# Designing a nanobody against ZapA

The target is cell division protein ZapA from Sphingomonadales.

Target sequence: MNDVKLSLGKRTYTLACAEGEEDHLRHLAGMVDARLAAIGADLMGQTEAKNLLIAALILADEVHEAKKATPTSSDRDDSLADLLETLAERLEKSAAKLERTSQGA

Starting nanobody, numbered sequentially: QVQLVESGGGLVQPGGSLRLSCAASGFTFSSSYMTWVRQAPGKGPEWIATILISGNTLYDDSTKGRFTISRDNAKNTLYLQMTSLKPEDTALYYCAKPGDYYDKPYGYYPAYRGPGTQVTVSS

Predicted complex (target, then binder):
């Protein structure tokens, strides 16, 4: 198990990965980062979860549209999209709870 | 070569309306999602809205339903209809798309954006 550092926006995240998979994970993180850059997101402060959700939804939509055109070999892409949507949902729920608490709603 | 050119900004009174356009070329417009971002002086970029490849739209809460993103794939043009404008909406508005994928080990992938169009909301 090796640690890999992923740069997204102005933040760095560390994940454990199998030896030899670091470059592929950096590649995938670069795809996420391109979507963050397009929306002007730096992931600093309280907007991190929202901006990651937006990036995840953009990527999920791209995968969904690609499946309509070419359903073959899409299982791996579906698994990634499902994972990203799940993570984004958990992050958005956490962010929503924080926003309600801080507003006194 | 990707080009994005915004237009339709200007000076408008509070409560007024503007329709911004983003003319796109150099890529397959209908196969790309598109985003509006604004930047006020001395502040970082602020995401406004995204229109997905599917046609679904995402909006930031800050505009509270006052702004509408749309696109015309036949004209390669993205729009932002703005209504009930407030002085706080004063900013440089630009459209953006993600950069093409590049084979890099990690890090920031560039995005394409236009030079922007200024919107000034003042009495």
């Amino acid at each position: 198990m090796n640690d890999v550092k992923l740069s997204l926006g102005k933040r760095t995240y560390t994940l454990a990965c199998a030896e030899g998979e670091e470059d592929h994970l950096r590649h995938l993180a670069g795809m996420v980062d391109a979507r963050l850059a397009a929306i002007g997101a730096d992931l600093m402060g309280q907007t991190e979860a929202k901006n990651l959700l937006i990036a995840a939804l953009i990527l999920a939509d791209e995968v969904h549209e690609a499946k309509k055109a070419t359903p073959t070999s899409s299982d791996r892409d579906d698994s990634l999209a499902d994972l990203l949507e799940t993570l984004a949902e958990r992050l958005e729920k956490s962010a929503a709870k924080l926003e309600r608490t801080s507003q006194g709603a | 070569q990707v080009q994005l050119v915004e237009s339709g900004g200007g000076l408008v009174q509070p409560g007024g309306s503007l329709r911004l356009s983003c003319a796109a070329s150099g890529f397959t417009f209908s196969s790309s999602y598109m985003t509006w971002v604004r930047q006020a002086p001395g502040k970082g970029p602020e995401w406004i809205a995204t229109i997905l490849i599917s046609g679904n739209t995402l909006y930031d809460d800050s505009t509270k339903g006052r702004f509408t993103i749309s696109r015309d794939n036949a004209k390669n043009t993205l729009y932002l209809q703005m209504t009930s404008l407030k002085p706080e909406d004063t900013a440089l508005y630009y459209c953006a798309k993600p950069g093409d994928y590049y084979d890099k080990p990690y890090g920031y992938y560039p995005a394409y954006r236009g030079p922007g169009t200024q919107v000034t909301v003042s009495s």

All structures and outcomes here are computed predictions, not experimental measurements.

## CDR1 and CDR3 along ZapA residues 27–40

Step 1. What is the expected outcome of nanobody mutations p.Thr35Arg and p.Tyr108Arg relative to the template, meaning the best design so far?

Result: Binding is likely impaired, so the starting design remains the template. Binder Thr35 rests against ZapA Ile39, and binder Tyr108 against ZapA Ala37. Arginine may suit these nonpolar partners poorly, though the variant cannot be placed reliably.

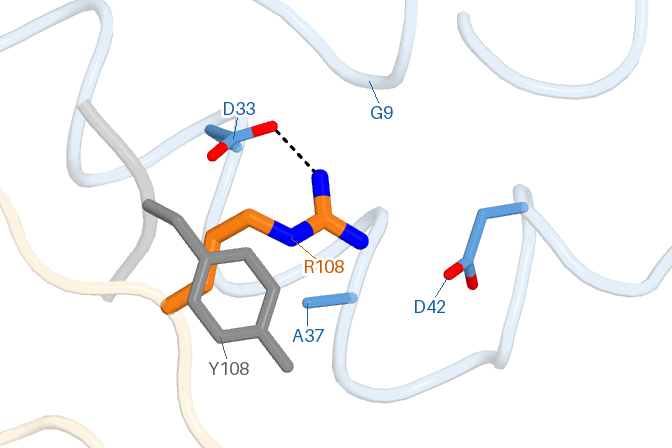
Mutation p.Tyr108Arg near ZapA Asp33, Ala37 and Asp42, with the old side chain gray, the new one orange and target residues blue. Here and below, any dashes link polar atoms that lie close in one sampled model; the text goes by what most predictions agree on, which may be fewer bonds.

Step 2. How does a variant with p.Tyr101Asp, p.Pro110Leu and p.Ala111Phe compare with the template?

Result: It probably matches the template and is not kept. Binder Asp101 gives up ZapA His27 and forms a salt bridge with ZapA Arg35, but approaches the target's like-charged Glu62. Binder Leu110 makes no lasting contact, and Phe111 meets only ZapA Ala38. The nanobody shifts and loses packing at ZapA Ile39 and Gly40, perhaps cancelling any gain.

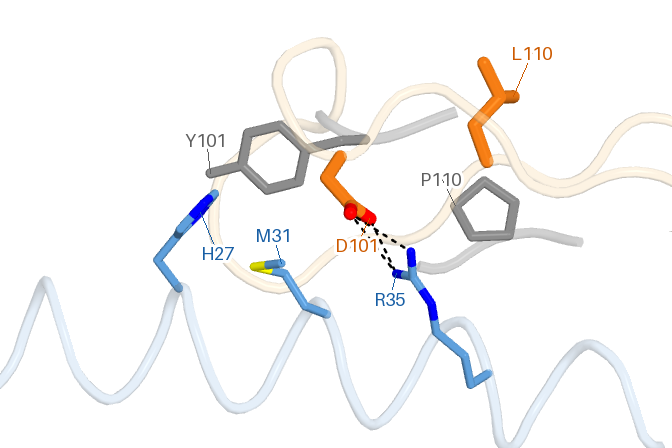
Mutations p.Tyr101Asp and p.Pro110Leu with ZapA His27, Met31 and Arg35.

## CDR2 and accompanying loop positions

Step 3. Would p.Leu52Tyr, p.Tyr106Gln and p.Ala111Trp be preferred over the template?

Result: No, the template is predicted to bind far better. Binder Leu52 lies against ZapA Ile58 and Asp61, and binder Ala111 against ZapA Ala37 and Ala38, while binder Tyr106 has no steady partner. The larger rings may crowd these helices, but no dependable structure confirms it.

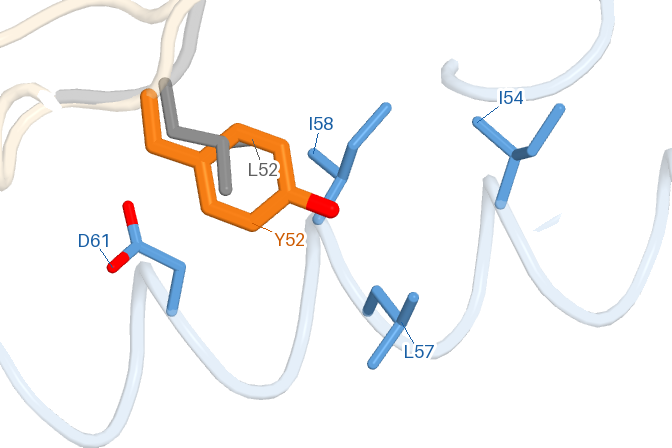
Mutation p.Leu52Tyr with ZapA Ile54, Leu57, Ile58 and Asp61.

Step 4. What happens to binding with p.Leu52Lys, p.Ser54Asn and p.Lys97Val?

Result: Predicted binding decreases sharply, leaving no convincing complex. Binder Ser54 hydrogen-bonds to ZapA Asp61 through backbone and side chain, whereas binder Lys97 only grazes ZapA Ala38. Lysine at 52 offers a complementary charge, but disturbed packing and hydrogen bonding may matter more.

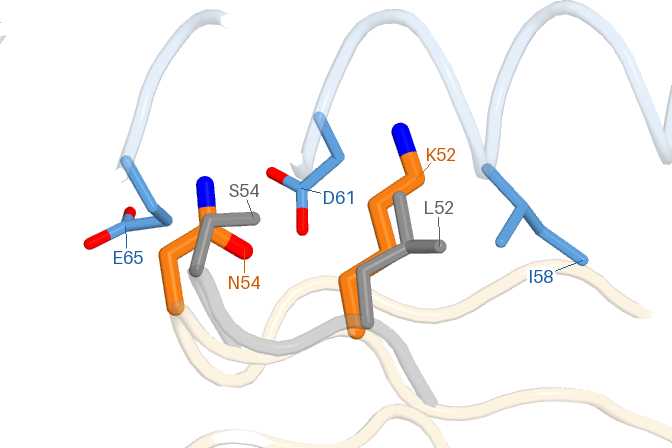
Mutations p.Leu52Lys and p.Ser54Asn with ZapA Ile58, Asp61 and Glu65.

Step 5. Is a variant with p.Leu52Ile, p.Ser54Arg, p.Ala96Ile and p.Tyr108Arg likely to gain or lose affinity?

Result: It is likely to lose much affinity, and its placement is uncertain. Binder Leu52 and Ser54 both engage ZapA Asp61, and a long arginine may not reproduce serine's close hydrogen bonding. The other mutations alter the surface facing ZapA Ala37 and Ala38, so no single cause stands out.

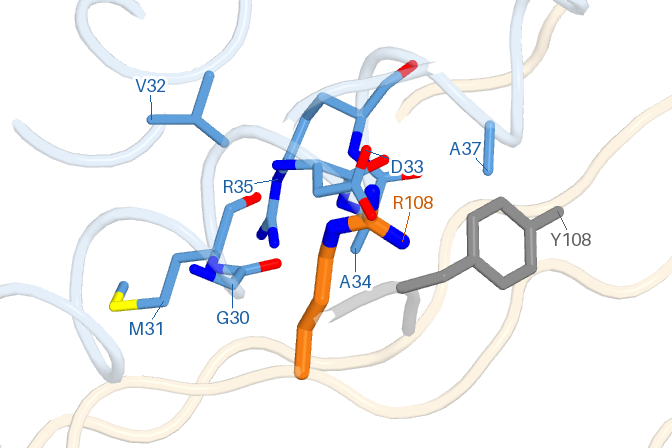
Mutation p.Tyr108Arg, overlaid on the earlier pose, with ZapA Asp33, Ala34 and Ala37.

Step 6. What outcome is expected from p.Leu58Phe, p.Tyr106Gly and p.Gly107Ile?

Result: Binding is likely impaired, with no trustworthy pose. Binder Leu58 contacts ZapA Leu57, and binder Gly107 brushes ZapA Gly30. Phenylalanine may fit the leucine pairing less well, or relocating the glycine may reshape CDR3.

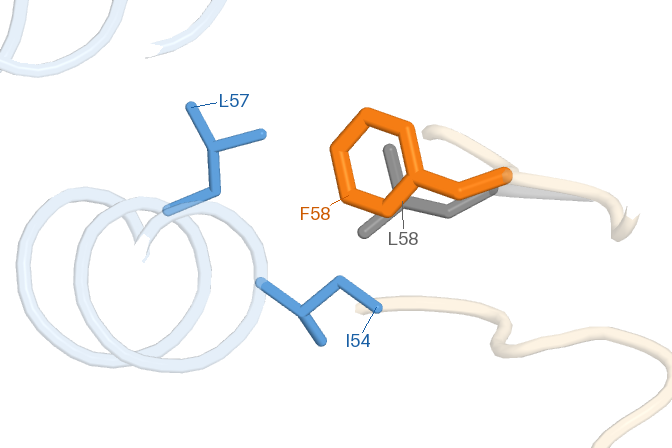
Mutation p.Leu58Phe with ZapA Ile54 and Leu57.

Step 7. How does a variant with p.Thr35Trp, p.Thr50Tyr, p.Ser54Tyr and p.Tyr106Asp compare with the template?

Result: It probably underperforms by a wide margin. Binder Thr35, Thr50 and Ser54 meet ZapA Ile39, Ile58 and Asp61, respectively. These small residues may occupy spaces too tight for aromatic rings, although the new contacts are unresolved.

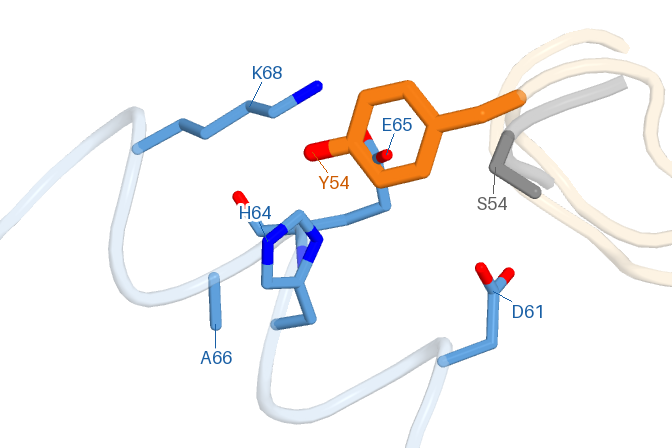
Mutation p.Ser54Tyr, overlaid on the earlier pose, with ZapA Asp61, His64 and Glu65.

## The surface around ZapA Arg35, Ile39 and Ile58

Step 8. Would p.Tyr33Phe, p.Leu58Asp, p.Pro98Leu and p.Tyr106Arg be preferred over the template?

Result: No, modelled binding is far weaker, without a settled pose. Binder Tyr33 contacts ZapA Arg35, Ile58 and Glu62, and loses only its hydroxyl. Plausibly more disruptive are placing a charge beside ZapA Leu57 and replacing the rigid proline that sits on ZapA Ala34 and Ala38.

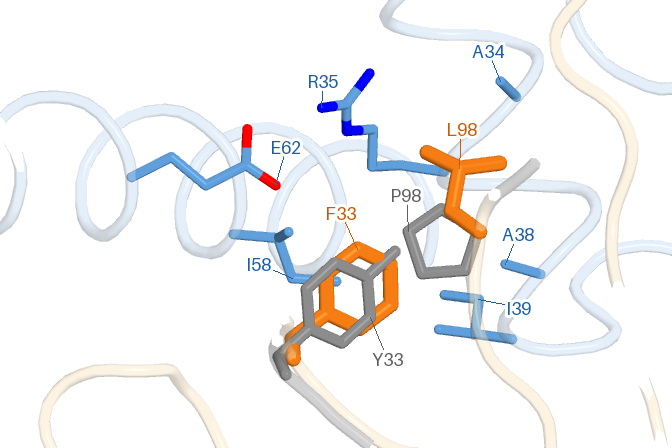
Mutations p.Tyr33Phe and p.Pro98Leu with ZapA Arg35, Ala38, Ile58 and Glu62.

Step 9. What happens to binding with p.Tyr33Arg, p.Gly107Ala and p.Tyr108Thr?

Result: Predicted binding decreases, and the geometry is unclear. Arginine at binder position 33 could attract ZapA Glu62 but repel ZapA Arg35. The shorter Thr108 may also miss tyrosine's contact with ZapA Ala37.

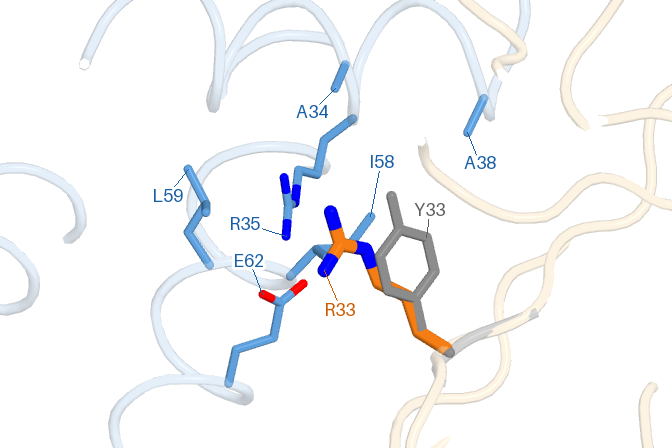
Mutation p.Tyr33Arg, overlaid on the earlier pose, with ZapA Arg35, Ile58 and Glu62.

Step 10. Is a variant with p.Tyr33Ala, p.Pro105Ser and p.Tyr106Ser likely to gain or lose affinity?

Result: It is likely to gain substantially and becomes the template. Of tyrosine's partners, binder Ala33 keeps only ZapA Ile58, but the nanobody shifts and its Pro98 reaches ZapA Arg35. Removing the ring may allow a closer fit. Neither new serine contacts the target steadily, though either could help through loop shape.

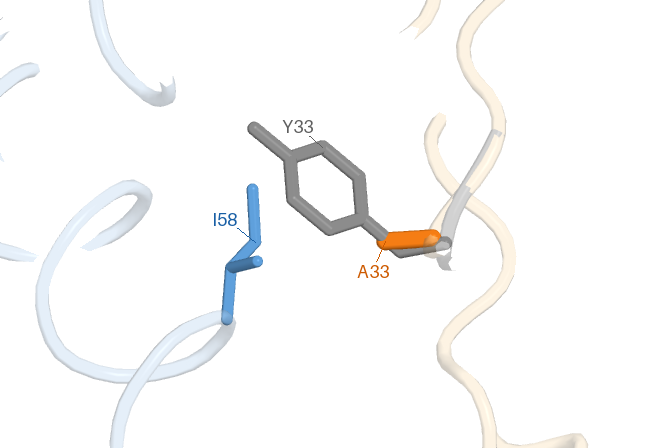
Mutation p.Tyr33Ala with ZapA Ile58, the old binder overlaid on the new pose.

Step 11. What outcome is expected from p.Thr35Phe, p.Leu52Tyr, p.Pro98Glu and p.Lys104Arg?

Result: Binding is likely much impaired, and no reliable complex emerges. The template's Pro98 covers ZapA Ala34, Arg35 and Ala38, packing that glutamate may lose despite its charge. The added rings may also crowd ZapA Ile39 and Ile58.

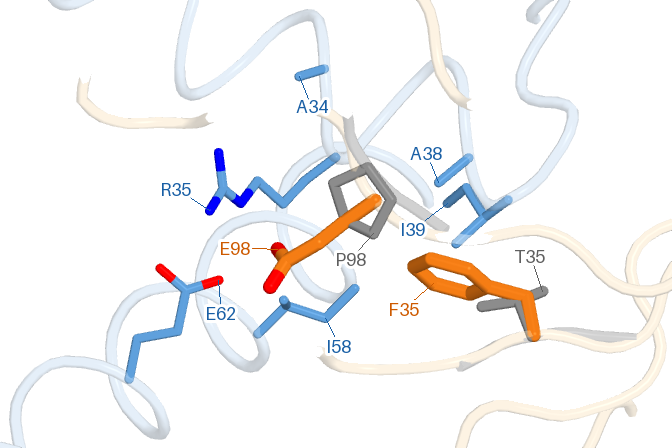
Mutations p.Pro98Glu and p.Thr35Phe, overlaid on the earlier pose, with ZapA Arg35, Ala38 and Ile39.

Step 12. How does a variant with p.Thr35Arg, p.Leu52Val and p.Ala96Leu compare with the template?

Result: It probably underperforms badly, and it sits differently on the target. Binder position 35 moves from ZapA Ile39 to Gly40, binder Val52 retains ZapA Ile58 but not Asp61, and binder Leu96 loses alanine's contact with ZapA Ala38. The two longer side chains may displace the nanobody.

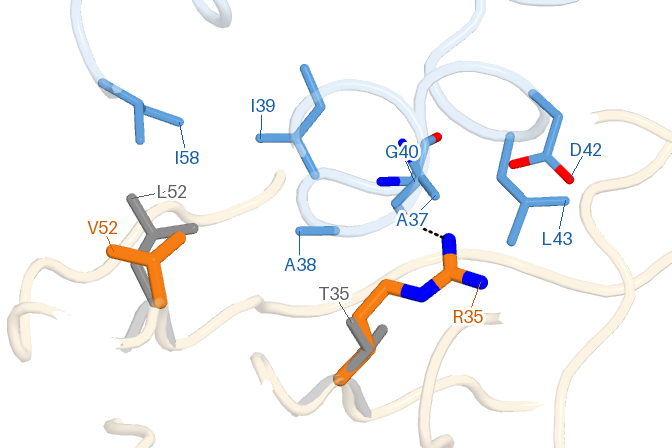
Mutations p.Thr35Arg and p.Leu52Val with ZapA Ile39, Gly40 and Ile58, the old binder overlaid on the new pose.

## CDR3 and its neighboring loops

Step 13. Would p.Tyr101Asp and p.Tyr109Trp be preferred over the template?

Result: Yes, the variant is predicted to bind better, and both mutations enter the template. Binder position 101 loses its contact with ZapA His27, while binder Trp109 just skims ZapA Ala34. These contacts do not explain the gain.

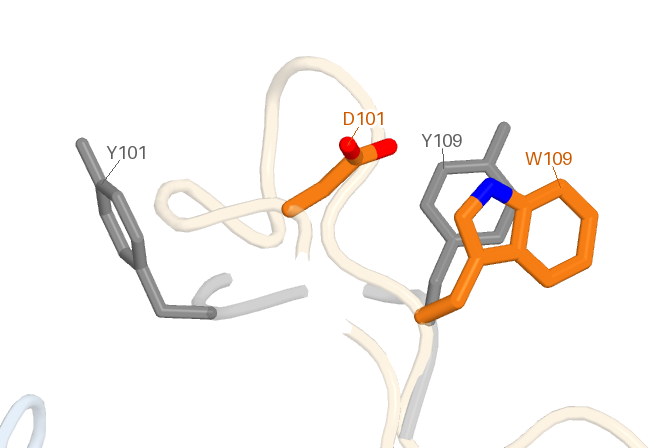
Mutations p.Tyr101Asp and p.Tyr109Trp, the old binder overlaid on the new pose, with no target residue close enough to draw.

Step 14. What happens to binding with p.Leu52His, p.Ser54Leu, p.Lys97Met and p.Pro98Gln?

Result: Predicted binding decreases greatly, with no clear pose. Leucine cannot make serine's side-chain hydrogen bond to ZapA Asp61. The more polar histidine and glutamine may also pack less well against ZapA Ile58 and Ala38.

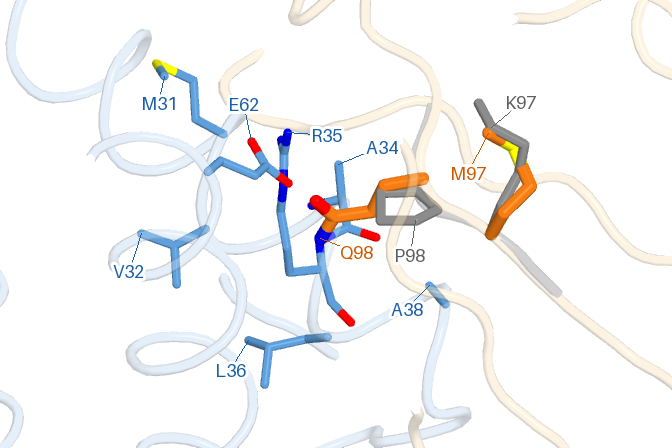
Mutations p.Pro98Gln and p.Lys97Met, overlaid on the earlier pose, with ZapA Ala34, Arg35 and Ala38.

Step 15. Is a variant with p.Thr35Met, p.Ser54His, p.Pro98Asp and p.Gly99Glu likely to gain or lose affinity?

Result: It is likely to lose heavily, and its contacts cannot be assigned. Binder Pro98 lies on ZapA Arg35, which binder Gly99 lightly touches. Any attraction from acids there apparently cannot offset replacing the compact residues facing ZapA Ala38, Ile39 and Asp61.

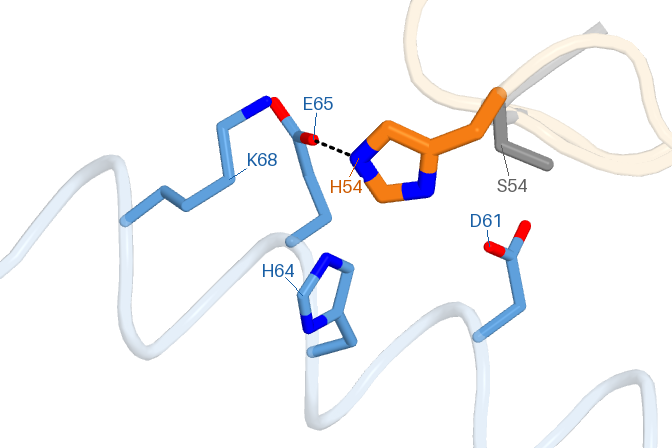
Mutation p.Ser54His with ZapA Asp61, His64, Glu65 and Lys68.

Step 16. What outcome is expected from p.Ile53Val, p.Leu58Ala, p.Pro98Leu and p.Ala111Ser?

Result: Binding is likely severely impaired, with no dependable placement. Shortening binder Ile53 and Leu58 may weaken packing along ZapA Leu57, Glu62 and Glu65. Meanwhile, binder Pro98 and Ala111, both resting on ZapA Ala38, change shape or polarity.

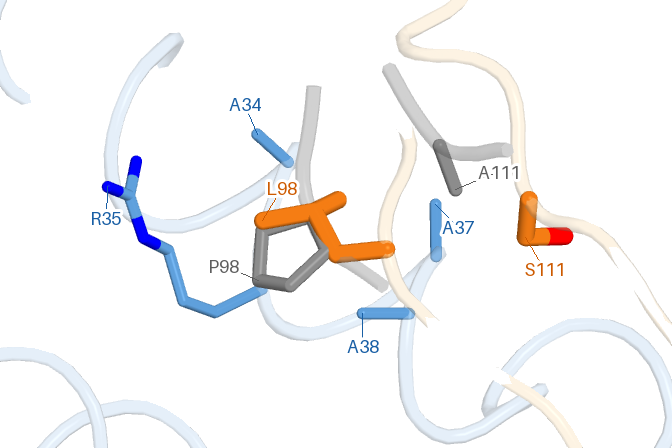
Mutations p.Pro98Leu and p.Ala111Ser with ZapA Ala34, Arg35, Ala37 and Ala38.

Step 17. How does a variant with p.Ser32Ile, p.Tyr102Glu, p.Pro110Leu and p.Ala111Phe compare with the template?

Result: It probably outperforms the template, and all four mutations are kept. Binder Leu110 spreads over ZapA Asp33, Ala34 and Ala37, a patch proline scarcely reaches, and binder Phe111 covers ZapA Ala37 and Ala38. Binder Ile32 and Glu102 have no steady partners, but Asp101 gains a salt bridge to ZapA Arg35, near the target's like-charged Glu62. Leu110 and Phe111 bring no net gain in step 2, so any benefit may depend on the surrounding sequence.

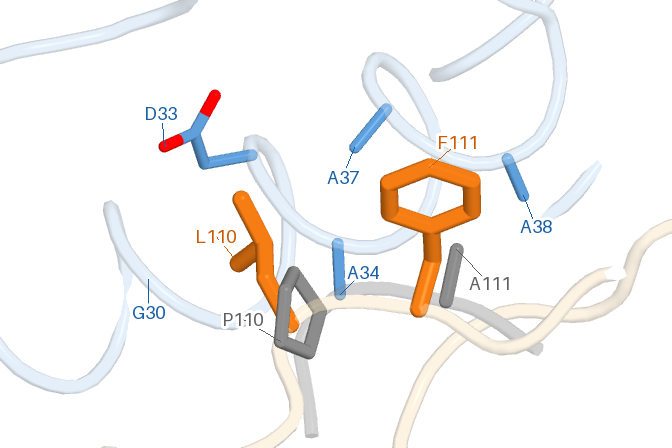
Mutations p.Ala111Phe and p.Pro110Leu with ZapA Asp33, Ala34, Ala37 and Ala38.

Step 18. Would p.Ala33Tyr and p.Phe111Ala be preferred over the template?

Result: No, the template is predicted to bind far better. Binder Tyr33 touches more of the target than alanine does, but Ala111 loses contact. The nanobody shifts, and its Thr35, Val37 and Pro45 leave ZapA Ile39 and Gly40. A new salt bridge from binder Asp61 to ZapA Lys50 does not compensate. This fits the idea that tyrosine obstructs close seating, although neither reversal is tested alone.

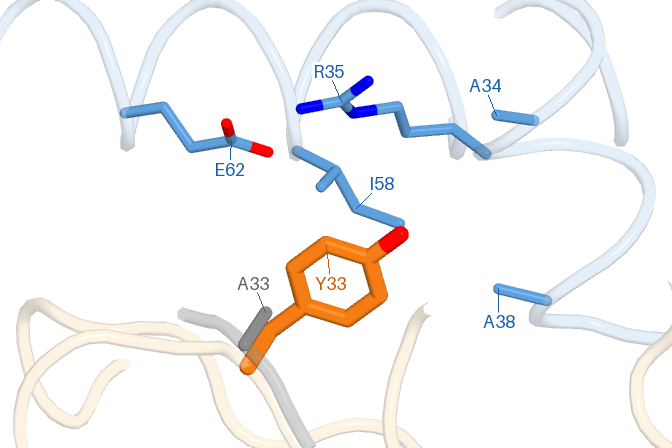
Mutation p.Ala33Tyr with ZapA Arg35, Ala38, Ile58 and Glu62.

## The whole interface

The best design comes from step 17 and is predicted to bind far better than the start. It carries p.Ser32Ile, p.Tyr33Ala, p.Tyr101Asp, p.Tyr102Glu, p.Pro105Ser, p.Tyr106Ser, p.Tyr109Trp, p.Pro110Leu and p.Ala111Phe.

Final sequence: QVQLVESGGGLVQPGGSLRLSCAASGFTFSSIAMTWVRQAPGKGPEWIATILISGNTLYDDSTKGRFTISRDNAKNTLYLQMTSLKPEDTALYYCAKPGDDEDKSSGYWLFYRGPGTQVTVSS

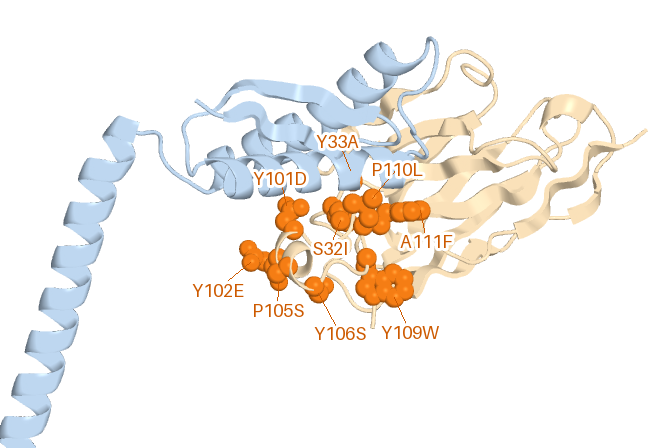
The final complex, with ZapA pale blue, the nanobody pale orange and side chains that differ from the start as orange spheres.

The predictions favor compact binder residues at the center: Ala33 and Thr50 on ZapA Ile58, Thr35 on ZapA Ile39, and Pro98 on ZapA Ala34, Arg35 and Ala38. With that center in place, the larger nonpolar Leu110 and Phe111 appear to suit the target's alanine-rich patch, and binder Asp101 can pair with ZapA Arg35.

Along ZapA residues 57–65, the favored designs retain binder Leu52, Ile53 and Leu58 for packing and Ser54 for hydrogen bonding to ZapA Asp61. The framework's Val37, Pro45 and Trp47 add packing, and its Asp60 pairs with ZapA Lys50, though none is varied here.

The predictions argue against bulk at binder positions 33 and 35 and against replacing Leu52, Ser54, Leu58 or Pro98, even to offer a complementary charge. Because every step combines mutations, these preferences remain inferences about individual positions.